# Reading a minibinder's interface with a PadR family regulator

The starting design is a 75-residue minibinder that rests its second and third helices, and the loop between them, against a PadR family transcriptional regulator from Chloroflexota. All structures and binding outcomes here are computer predictions, not measurements.

Target sequence, possibly a single domain: MSKRRLPLEQTLLGFLMQEPMHGYDMHQQVEAELGQVWYMGISNIYGALKRLEQSDQVESTLVPQEGRPPRKVYQITPAGEQSFMDWLRQPVPVIREMRVEFPTKLYFFRALDLQGVDDLITAQEAVCREHVERLEHKAAQCAPHDINQLVFDFRRRQIEAIIDWLPTCGEEI

Starting binder: MPRKLTDEEVDKIVERIEKIIRENPGMSKNEFGSFIDYIMDSIPDFKNPDEIARMVDRAFREYERAQEERRRRRR

The two are predicted to dock like this:
């Protein structure tokens, strides 16, 4: 059951940095703003909100409605703000997670008009280059015609493409 | 450690969901989501996020099925 934390919780915190909203609003925002990056089912959003509430990163308020049950509106707490900002400033340490997590961070730098994206990009490049060095070392240890040589070369080429792409992020944000 | 819903609790929640859908045919997904969130919050001694996600998934499947049935009757 235990997995590396997915950016779902941090994504919801990011939307709540802007304004209080209820669960379906967050589902609509993910679909509208991050739909090309990842898909997130409505049930996963409500599960994540309950986890955030249990860790005191969000809280909820019941807003009365005439003739209907009250609406739950979620708002971020100071602990949630701190958690989100700490996450936002850190490079993605697991390269295969960059496909979703890094563009999500870029979105929030822009959406919240935050400073520091160049520092993140520089830190992310350093992480990527460290992984390239490890893959080069592994490939150098392979016997001739070892299929693992192709595996390490493929992974290295993927990471080099990310490294080539990273400078363009600073120009667009 | 988080408690799971009993079969009886699930049945009662599903009955409430079916009643809400039946009695509010024009309810938007936005309004329905608020209802489900409120219902799940009202269950005594229950804070299991995985079970909440499962019940929300089930609730939205019931909602969509009912909306599709309404569309078919208009054809």
């Amino acid at each position: 059951m235990s997995k590396r934390r997915l950016p779902l919780e941090q994504t919801l915190l990011g939307f709540l940095m802007q304004e209080p909203m209820h669960g379906y609003d967050m589902h609509q925002q993910v679909e509208a703003e991050l739909g090309q990056v990842w898909y997130m089912g409505i049930s996963n959003i409500y599960g994540a909100l309950k986890r955030l509430e249990q860790s005191d990163q969000v809280e909820s308020t019941l807003v009365p409605q005439e003739g209907r049950p009250p609406r739950k509106v979620y708002q971020i707490t100071p602990a949630g703000e701190q958690s989100f900002m700490d996450w936002l400033r850190q490079p993605v340490p697991v390269i295969r997670e960059m496909r979703v997590e890094f563009p999500t961070k870029l979105y929030f730098f822009r959406a919240l008009d935050l400073q520091g994206v160049d520092d993140l990009i520089t830190a992310q490049e350093a992480v990527c280059r460290e992984h390239v060095e490890r893959l080069e070392h592994k490939a150098a240890q392979c016997a001739p015609h070892d299929i693992n040589q192709l595996v390490f070369d493929f992974r290295r080429r993927q990471i080099e493409a990310i490294i080539d792409w990273l400078p363009t992020c600073g120009e667009e944000i | 450690m988080p408690r799971k819903l009993t079969d009886e609790e699930v049945d009662k929640i599903v009955e409430r969901i079916e009643k809400i859908i039946r009695e509010n045919p024009g309810m938007s997904k936005n309004e329905f989501g608020s209802f489900i969130d409120y219902i799940m919050d009202s269950i005594p001694d229950f804070k299991n996020p995985d079970e909440i996600a499962r019940m929300v998934d089930r609730a939205f499947r019931e909602y969509e099925r009912a909306q599709e049935e309404r569309r078919r009757r208009r054809r």

Helix 2 runs from target Tyr24 toward target Lys72, while helix 3 lies along the target helix bearing Ser43, Tyr46 and Lys50. Replacements are always in the binder, and each mutant is made from and compared with the running best, initially the starting design.

## The two helices and their connecting loop

Asn30 in helix 2 touches target His22 and hydrogen-bonds to target Asp25, loop residue Lys47 bonds through its backbone to target Gln54, and Ile52 in helix 3 meets target Lys50. If N30M/K47H/I52Q were adopted, would it be worth keeping for binding purposes?

Prediction: No, binding declines sharply. The mutant cannot be placed reliably on the target, and no single replacement can be blamed.

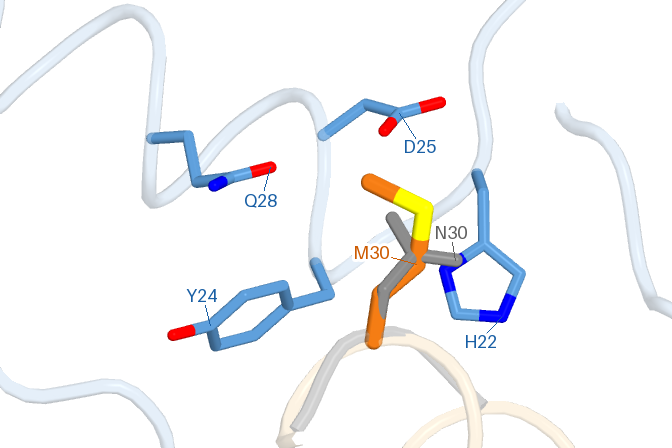
N30M near target His22, Tyr24, Asp25 and Gln28, with the old side chain gray, the new one orange and target residues blue. In every panel, a dashed line is a polar contact in that particular model; a bond that most other predictions lack is treated as absent in the text.

Asp37 in helix 2 forms salt bridges with target Lys50 and Lys72, hydrogen-bonds to target Tyr74 and touches target Tyr46. Would D37N be a gain or a loss for binding?

Prediction: A large loss, with no dependable binding position. Asparagine keeps aspartate's size but lacks its charge, which suggests that this lysine-rich patch needs an acidic partner.

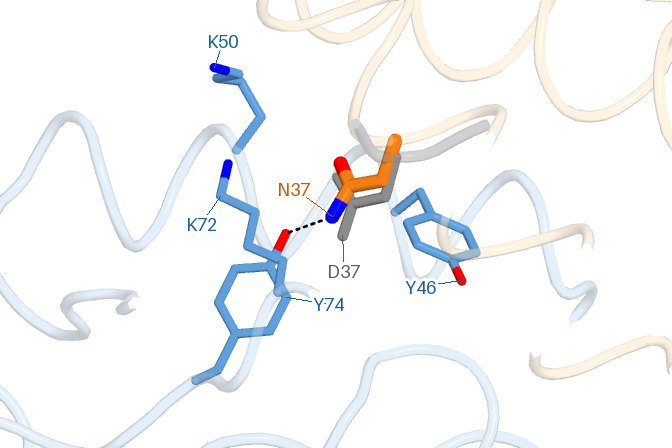
D37N among target Tyr46, Lys50, Lys72 and Tyr74.

Pro49, early in helix 3, nestles against target Gly47, Lys50, Arg51 and Gln54. Is the interaction likely to be reinforced by P49S?

Prediction: No, likely undermined. The binder sits differently, and Ser49 keeps no consistent hold on the target. Proline's rigid ring may both fill this spot and steady the start of the helix.

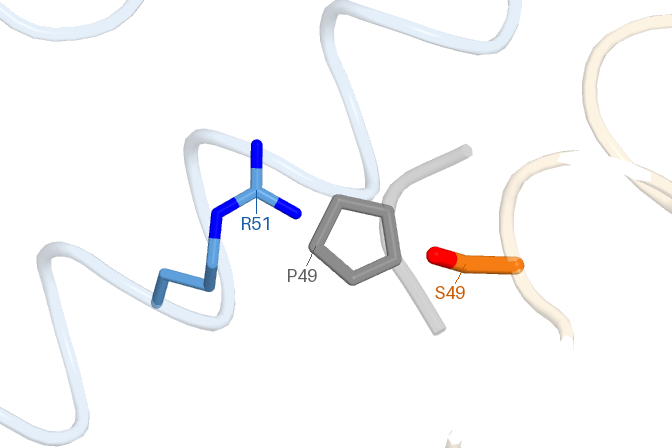
P49S near target Arg51, with the old binder laid onto the new pose.

Would D37F, putting an aromatic ring in place of the aspartate that pairs with target Lys50 and Lys72, be worth keeping?

Prediction: No, binding declines, and the binder's placement is uncertain. The drop is smaller than with asparagine, but both results fit a need for negative charge.

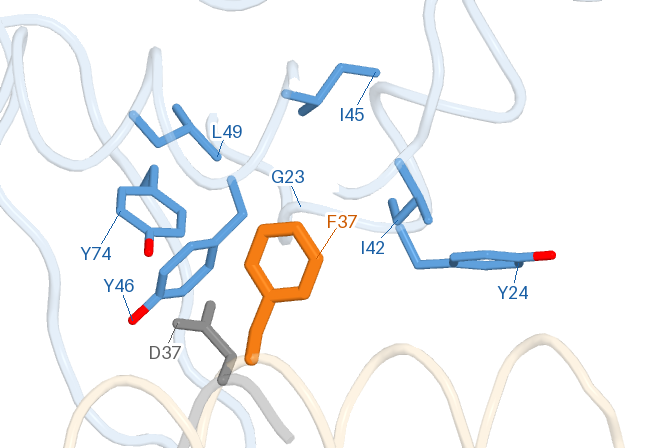
D37F with target residues including Tyr24, Ile42, Tyr46 and Tyr74.

Phe60 in helix 3 rests on target Tyr24 and Ile42. Would F60L be a gain or a loss?

Prediction: A loss. Leu60 reaches only target Ile42, while Asn30 loses its hydrogen bond to target Asp25 and Asp37 its salt bridge with target Lys72. A broad ring may seat the helix better than leucine's smaller, branched side chain.

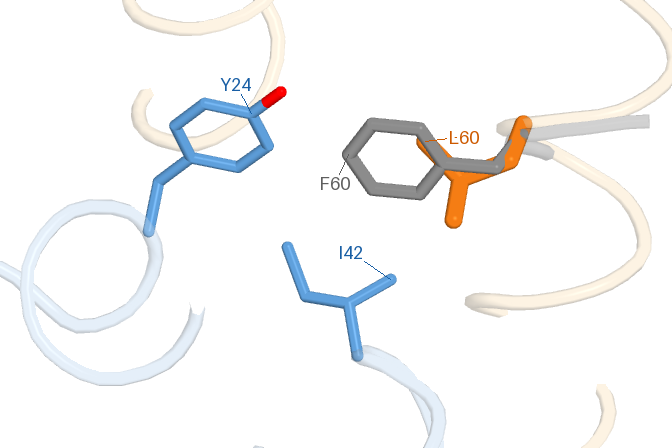
F60L beside target Tyr24 and Ile42.

Lys47 holds target Gln54 through a backbone hydrogen bond. Is the interaction likely to be reinforced by the charge reversal K47E?

Prediction: No, likely badly undermined, and no credible bound arrangement emerges. The contacts do not explain this, since glutamate could offer the same backbone bond.

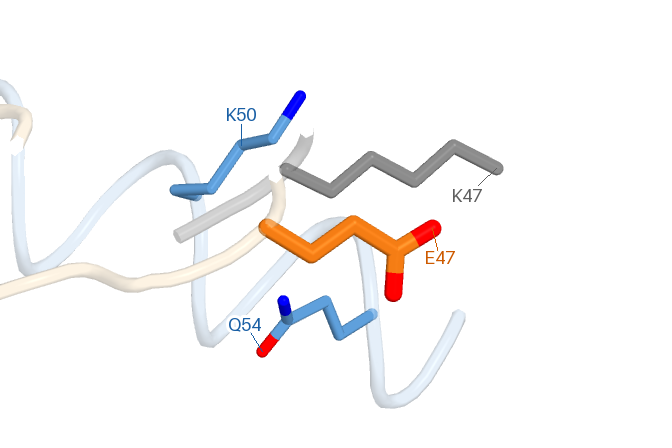
K47E near target Lys50 and Gln54.

In helix 2, Glu31 pairs with target Arg68, and Tyr38 lies against target Pro69 and Pro70. If E31P/Y38W were adopted, would it be worth keeping?

Prediction: No, binding falls steeply and the docking is unreliable. Proline removes a charge and may distort the helix, while tryptophan may crowd the target loop, but their effects cannot be separated.

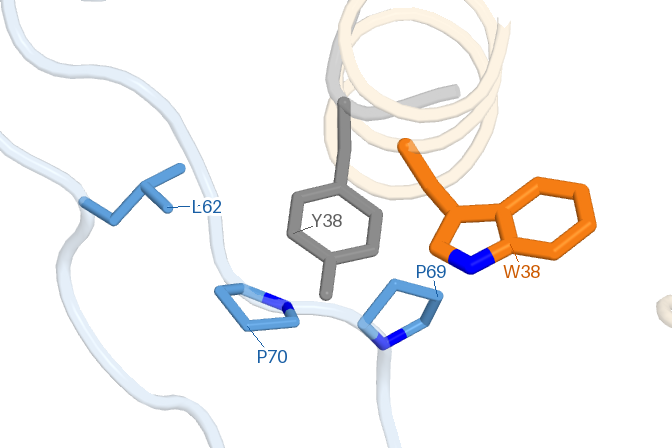
Y38W near target Leu62, Pro69 and Pro70.

Would K47Y, at the loop position whose backbone bonds to target Gln54, be a gain or a loss?

Prediction: A loss. The backbone bond survives, and Ile36 and Asp37 make new interactions with target Tyr46, but Asp37 lets go of target Lys72 and Asn30 of target Asp25. The side chain at 47 may therefore influence how the whole binder settles.

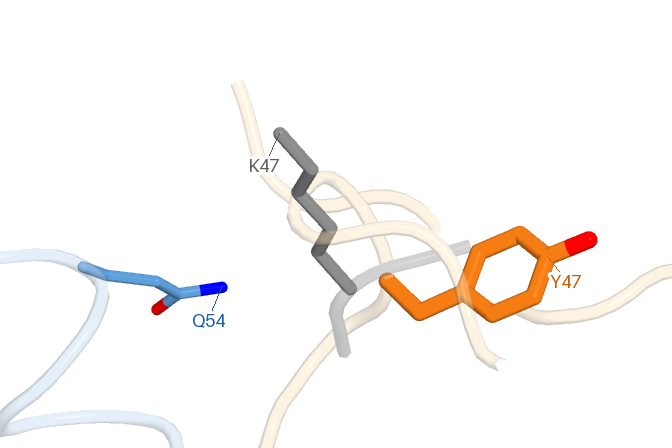
K47Y beside target Gln54.

## The helix faces

Phe35 and Tyr38 in helix 2 both touch target Pro69, with Tyr38 also reaching target Pro70, and Ala53 in helix 3 meets target Ser43. Is the interaction likely to be reinforced by F35E/Y38D/A53S?

Prediction: No, likely severely undermined, leaving no trustworthy placement. Acids are plausibly poor substitutes for rings lying against prolines, although the serine could also contribute.

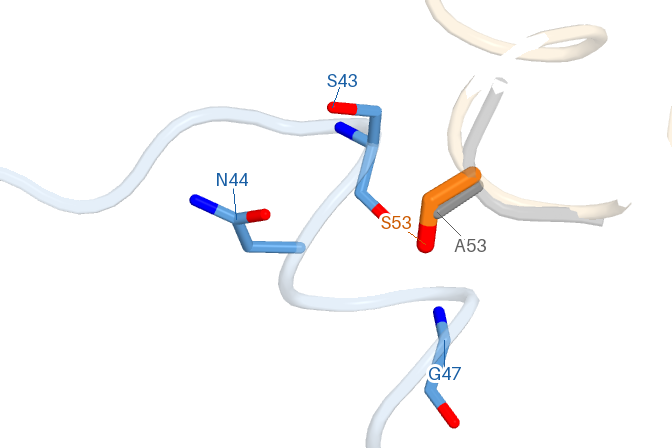
A53S near target Ser43, Asn44 and Gly47, with the mutant laid onto the earlier design's pose.

Glu31 bridges to target Arg68, Tyr38 covers the two target prolines, and Ala53 touches target Ser43. Would E31R/Y38N/A53S be worth keeping?

Prediction: No, binding declines greatly, and where the binder sits is unclear. Arg31 might repel target Arg68. However, this mutant and the previous one both lose Tyr38 and gain Ser53, so the cause remains open.

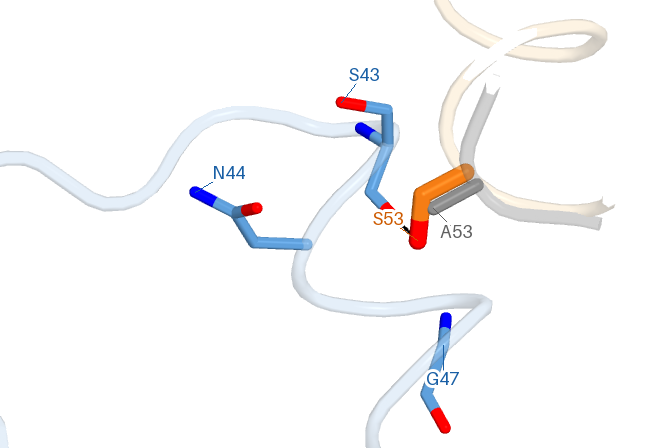
A53S beside target Ser43, Asn44 and Gly47.

Phe46 in the binder's loop makes no lasting target contact, Ile52 meets target Lys50, and Phe60 spans target Tyr24 and Ile42. Would F46N/I52V/F60Y be a gain or a loss?

Prediction: A gain, and this mutant becomes the running best. Asn46 grazes target Gln54, Val52 stays against target Lys50, and Tyr60 touches only target Ile42.

The binder shifts, bringing Phe32 onto target Tyr24, Ile36 onto target Tyr46 and Asp37 into a salt bridge with target Arg71, while hydrogen bonds from Asn30 and Gly33 disappear. The added nonpolar contact may outweigh those losses, but no one replacement can take the credit. Like Leu60, Tyr60 misses target Tyr24, so position 60 apparently need not supply that contact itself.

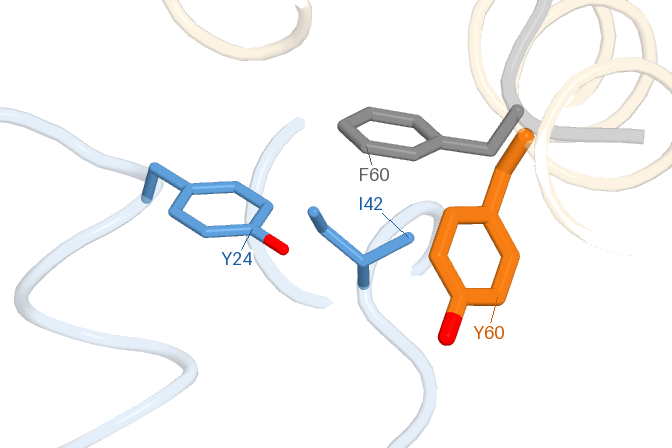
F60Y beside target Tyr24 and Ile42.

## The loop and its flanking helices

In the running best, Phe35 has no regular target partner, Lys47 keeps its backbone bond to target Gln54, and Pro49 touches target Lys50, Arg51 and Gln54. Is the interaction likely to be reinforced by F35Y/K47P/P49S?

Prediction: No, likely greatly undermined. Tyr35 reaches target Pro69, Pro47 adds contact with target Lys50, and Ser49 hydrogen-bonds to target Arg51. However, Phe32 leaves target Tyr24, and Ile36 and Met40 leave target Tyr46. The new contacts seem a poor trade for covering those rings.

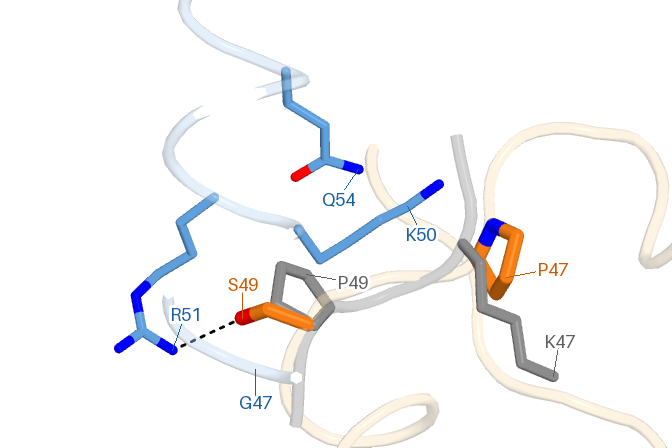
P49S and K47P with target Gly47, Lys50, Arg51 and Gln54.

Loop residue Asp45 bonds through its backbone to target Gln54, and Ala53 sits against target Ser43. If D45E/A53P were adopted, would it be worth keeping?

Prediction: No, binding drops heavily, with no convincing fit to the target. A proline inside helix 3 is the likelier cause because it interrupts helical hydrogen bonding, though neither replacement is tested alone.

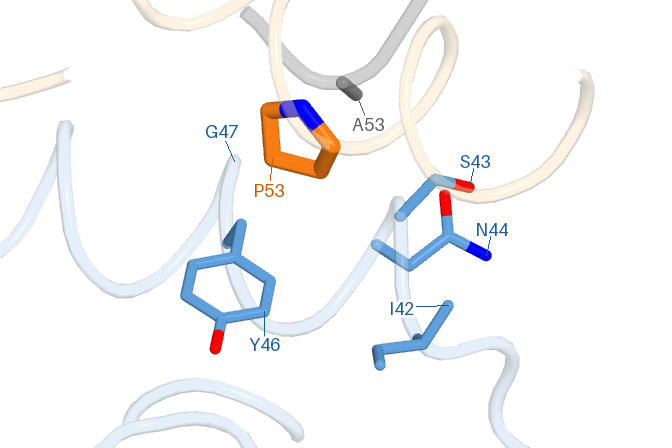
A53P near target Ile42, Ser43 and Tyr46, with the mutant laid onto the earlier design's pose.

Asp41, late in helix 2, touches target Leu62 and forms a salt bridge with target Lys72. Would D41I be a gain or a loss?

Prediction: A gain, and Ile41 joins the running best. It lies against both target Leu62 and Lys72. The leucine and the lysine's hydrocarbon stem probably make a patch that rewards a nonpolar side chain more than an exposed salt bridge.

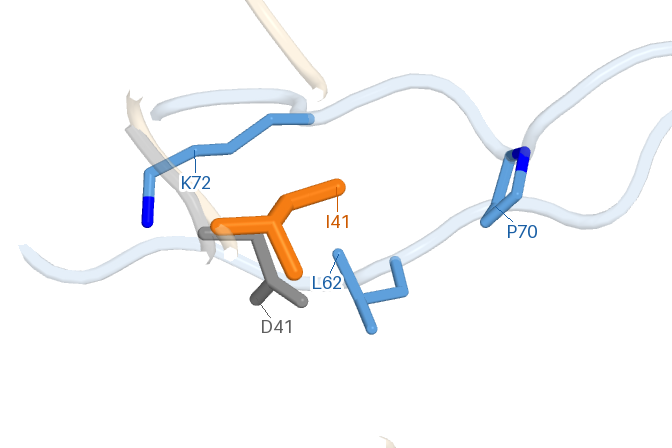
D41I among target Leu62, Pro70 and Lys72.

Lys29, early in helix 2, leans on target Tyr24, and loop residue Ile43 on target Lys50. Is the interaction likely to be reinforced by K29E/I43A?

Prediction: Yes, likely reinforced, and both replacements are carried forward. Glu29 stays on target Tyr24 and adds a hydrogen bond to target Gln28, Ala43 only brushes target Lys50, and Asn30 gains a hydrogen bond to target Arg71. The new bonds may explain the improvement, but neither replacement is isolated.

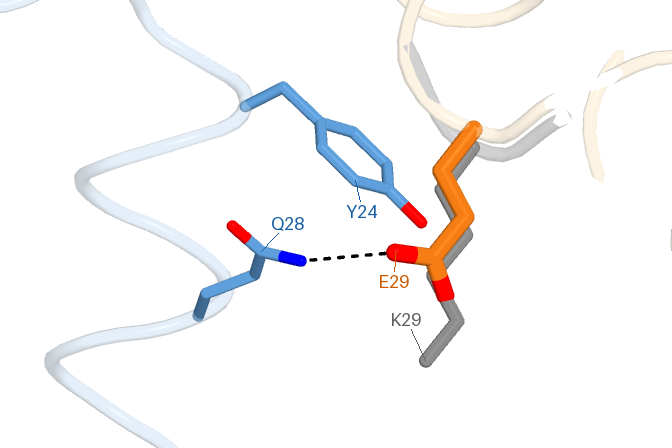
K29E beside target Tyr24 and Gln28.

Pro49 still touches target Lys50, Arg51 and Gln54. Would P49S be worth keeping in this running best?

Prediction: No, binding declines markedly. Ser49 touches target Gly47 and hydrogen-bonds to target Arg51, but gives up target Lys50 and Gln54. Asp50 also loses its salt bridge with target Arg51, Met40 its contact with target Lys50, and Ile41 its contact with target Lys72. As before, proline's shape and rigidity seem to matter more than serine's hydroxyl.

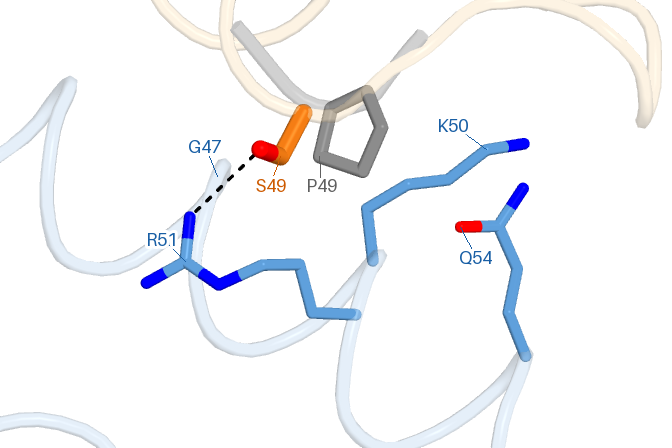
P49S among target Gly47, Lys50, Arg51 and Gln54.

## What the target wants

The overall best design carries K29E/D41I/I43A/F46N/I52V/F60Y. It has a confidently modelled interface and is predicted to bind far better than the start.

Final binder: MPRKLTDEEVDKIVERIEKIIRENPGMSENEFGSFIDYIMISAPDNKNPDEVARMVDRAYREYERAQEERRRRRR

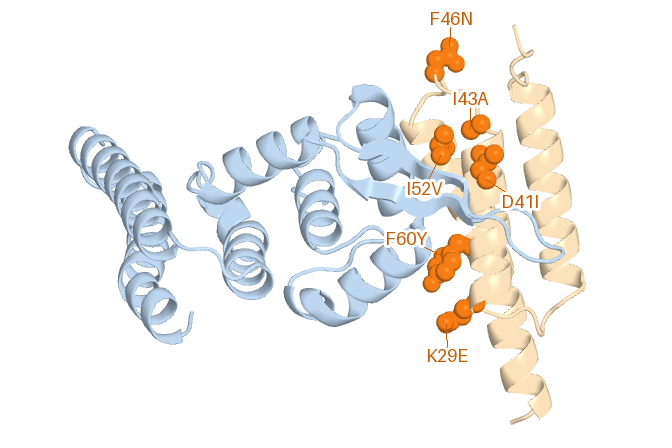
The final complex, with the target pale blue, the binder pale orange and side chains that differ from the start as orange spheres.

On helix 2, the predictions favor an acid at 37, which pairs with target Arg71 in the final design, and a nonpolar residue at 41 against target Leu62 and Lys72. Phe32, Ile36 and Met40 provide nonpolar cover for target Tyr24 and Tyr46, while Glu29 and Asn30 add hydrogen bonds.

In the loop, they favor keeping Lys47 and the backbone bonds to target Lys50 and Gln54. On helix 3, the clearest preference is proline at 49, beside the salt bridge from Asp50 to target Arg51. Compact Val52, Ala53 and Val56 fit along the target helix, and an aromatic ring at 60 appears to suit target Ile42.

The predictions argue against removing the charge at 37, or using serine at 49, leucine at 60, or glutamate or tyrosine at 47. Prolines at 31 or 53 and replacements of Tyr38 also look risky, though that evidence comes only from combined mutants.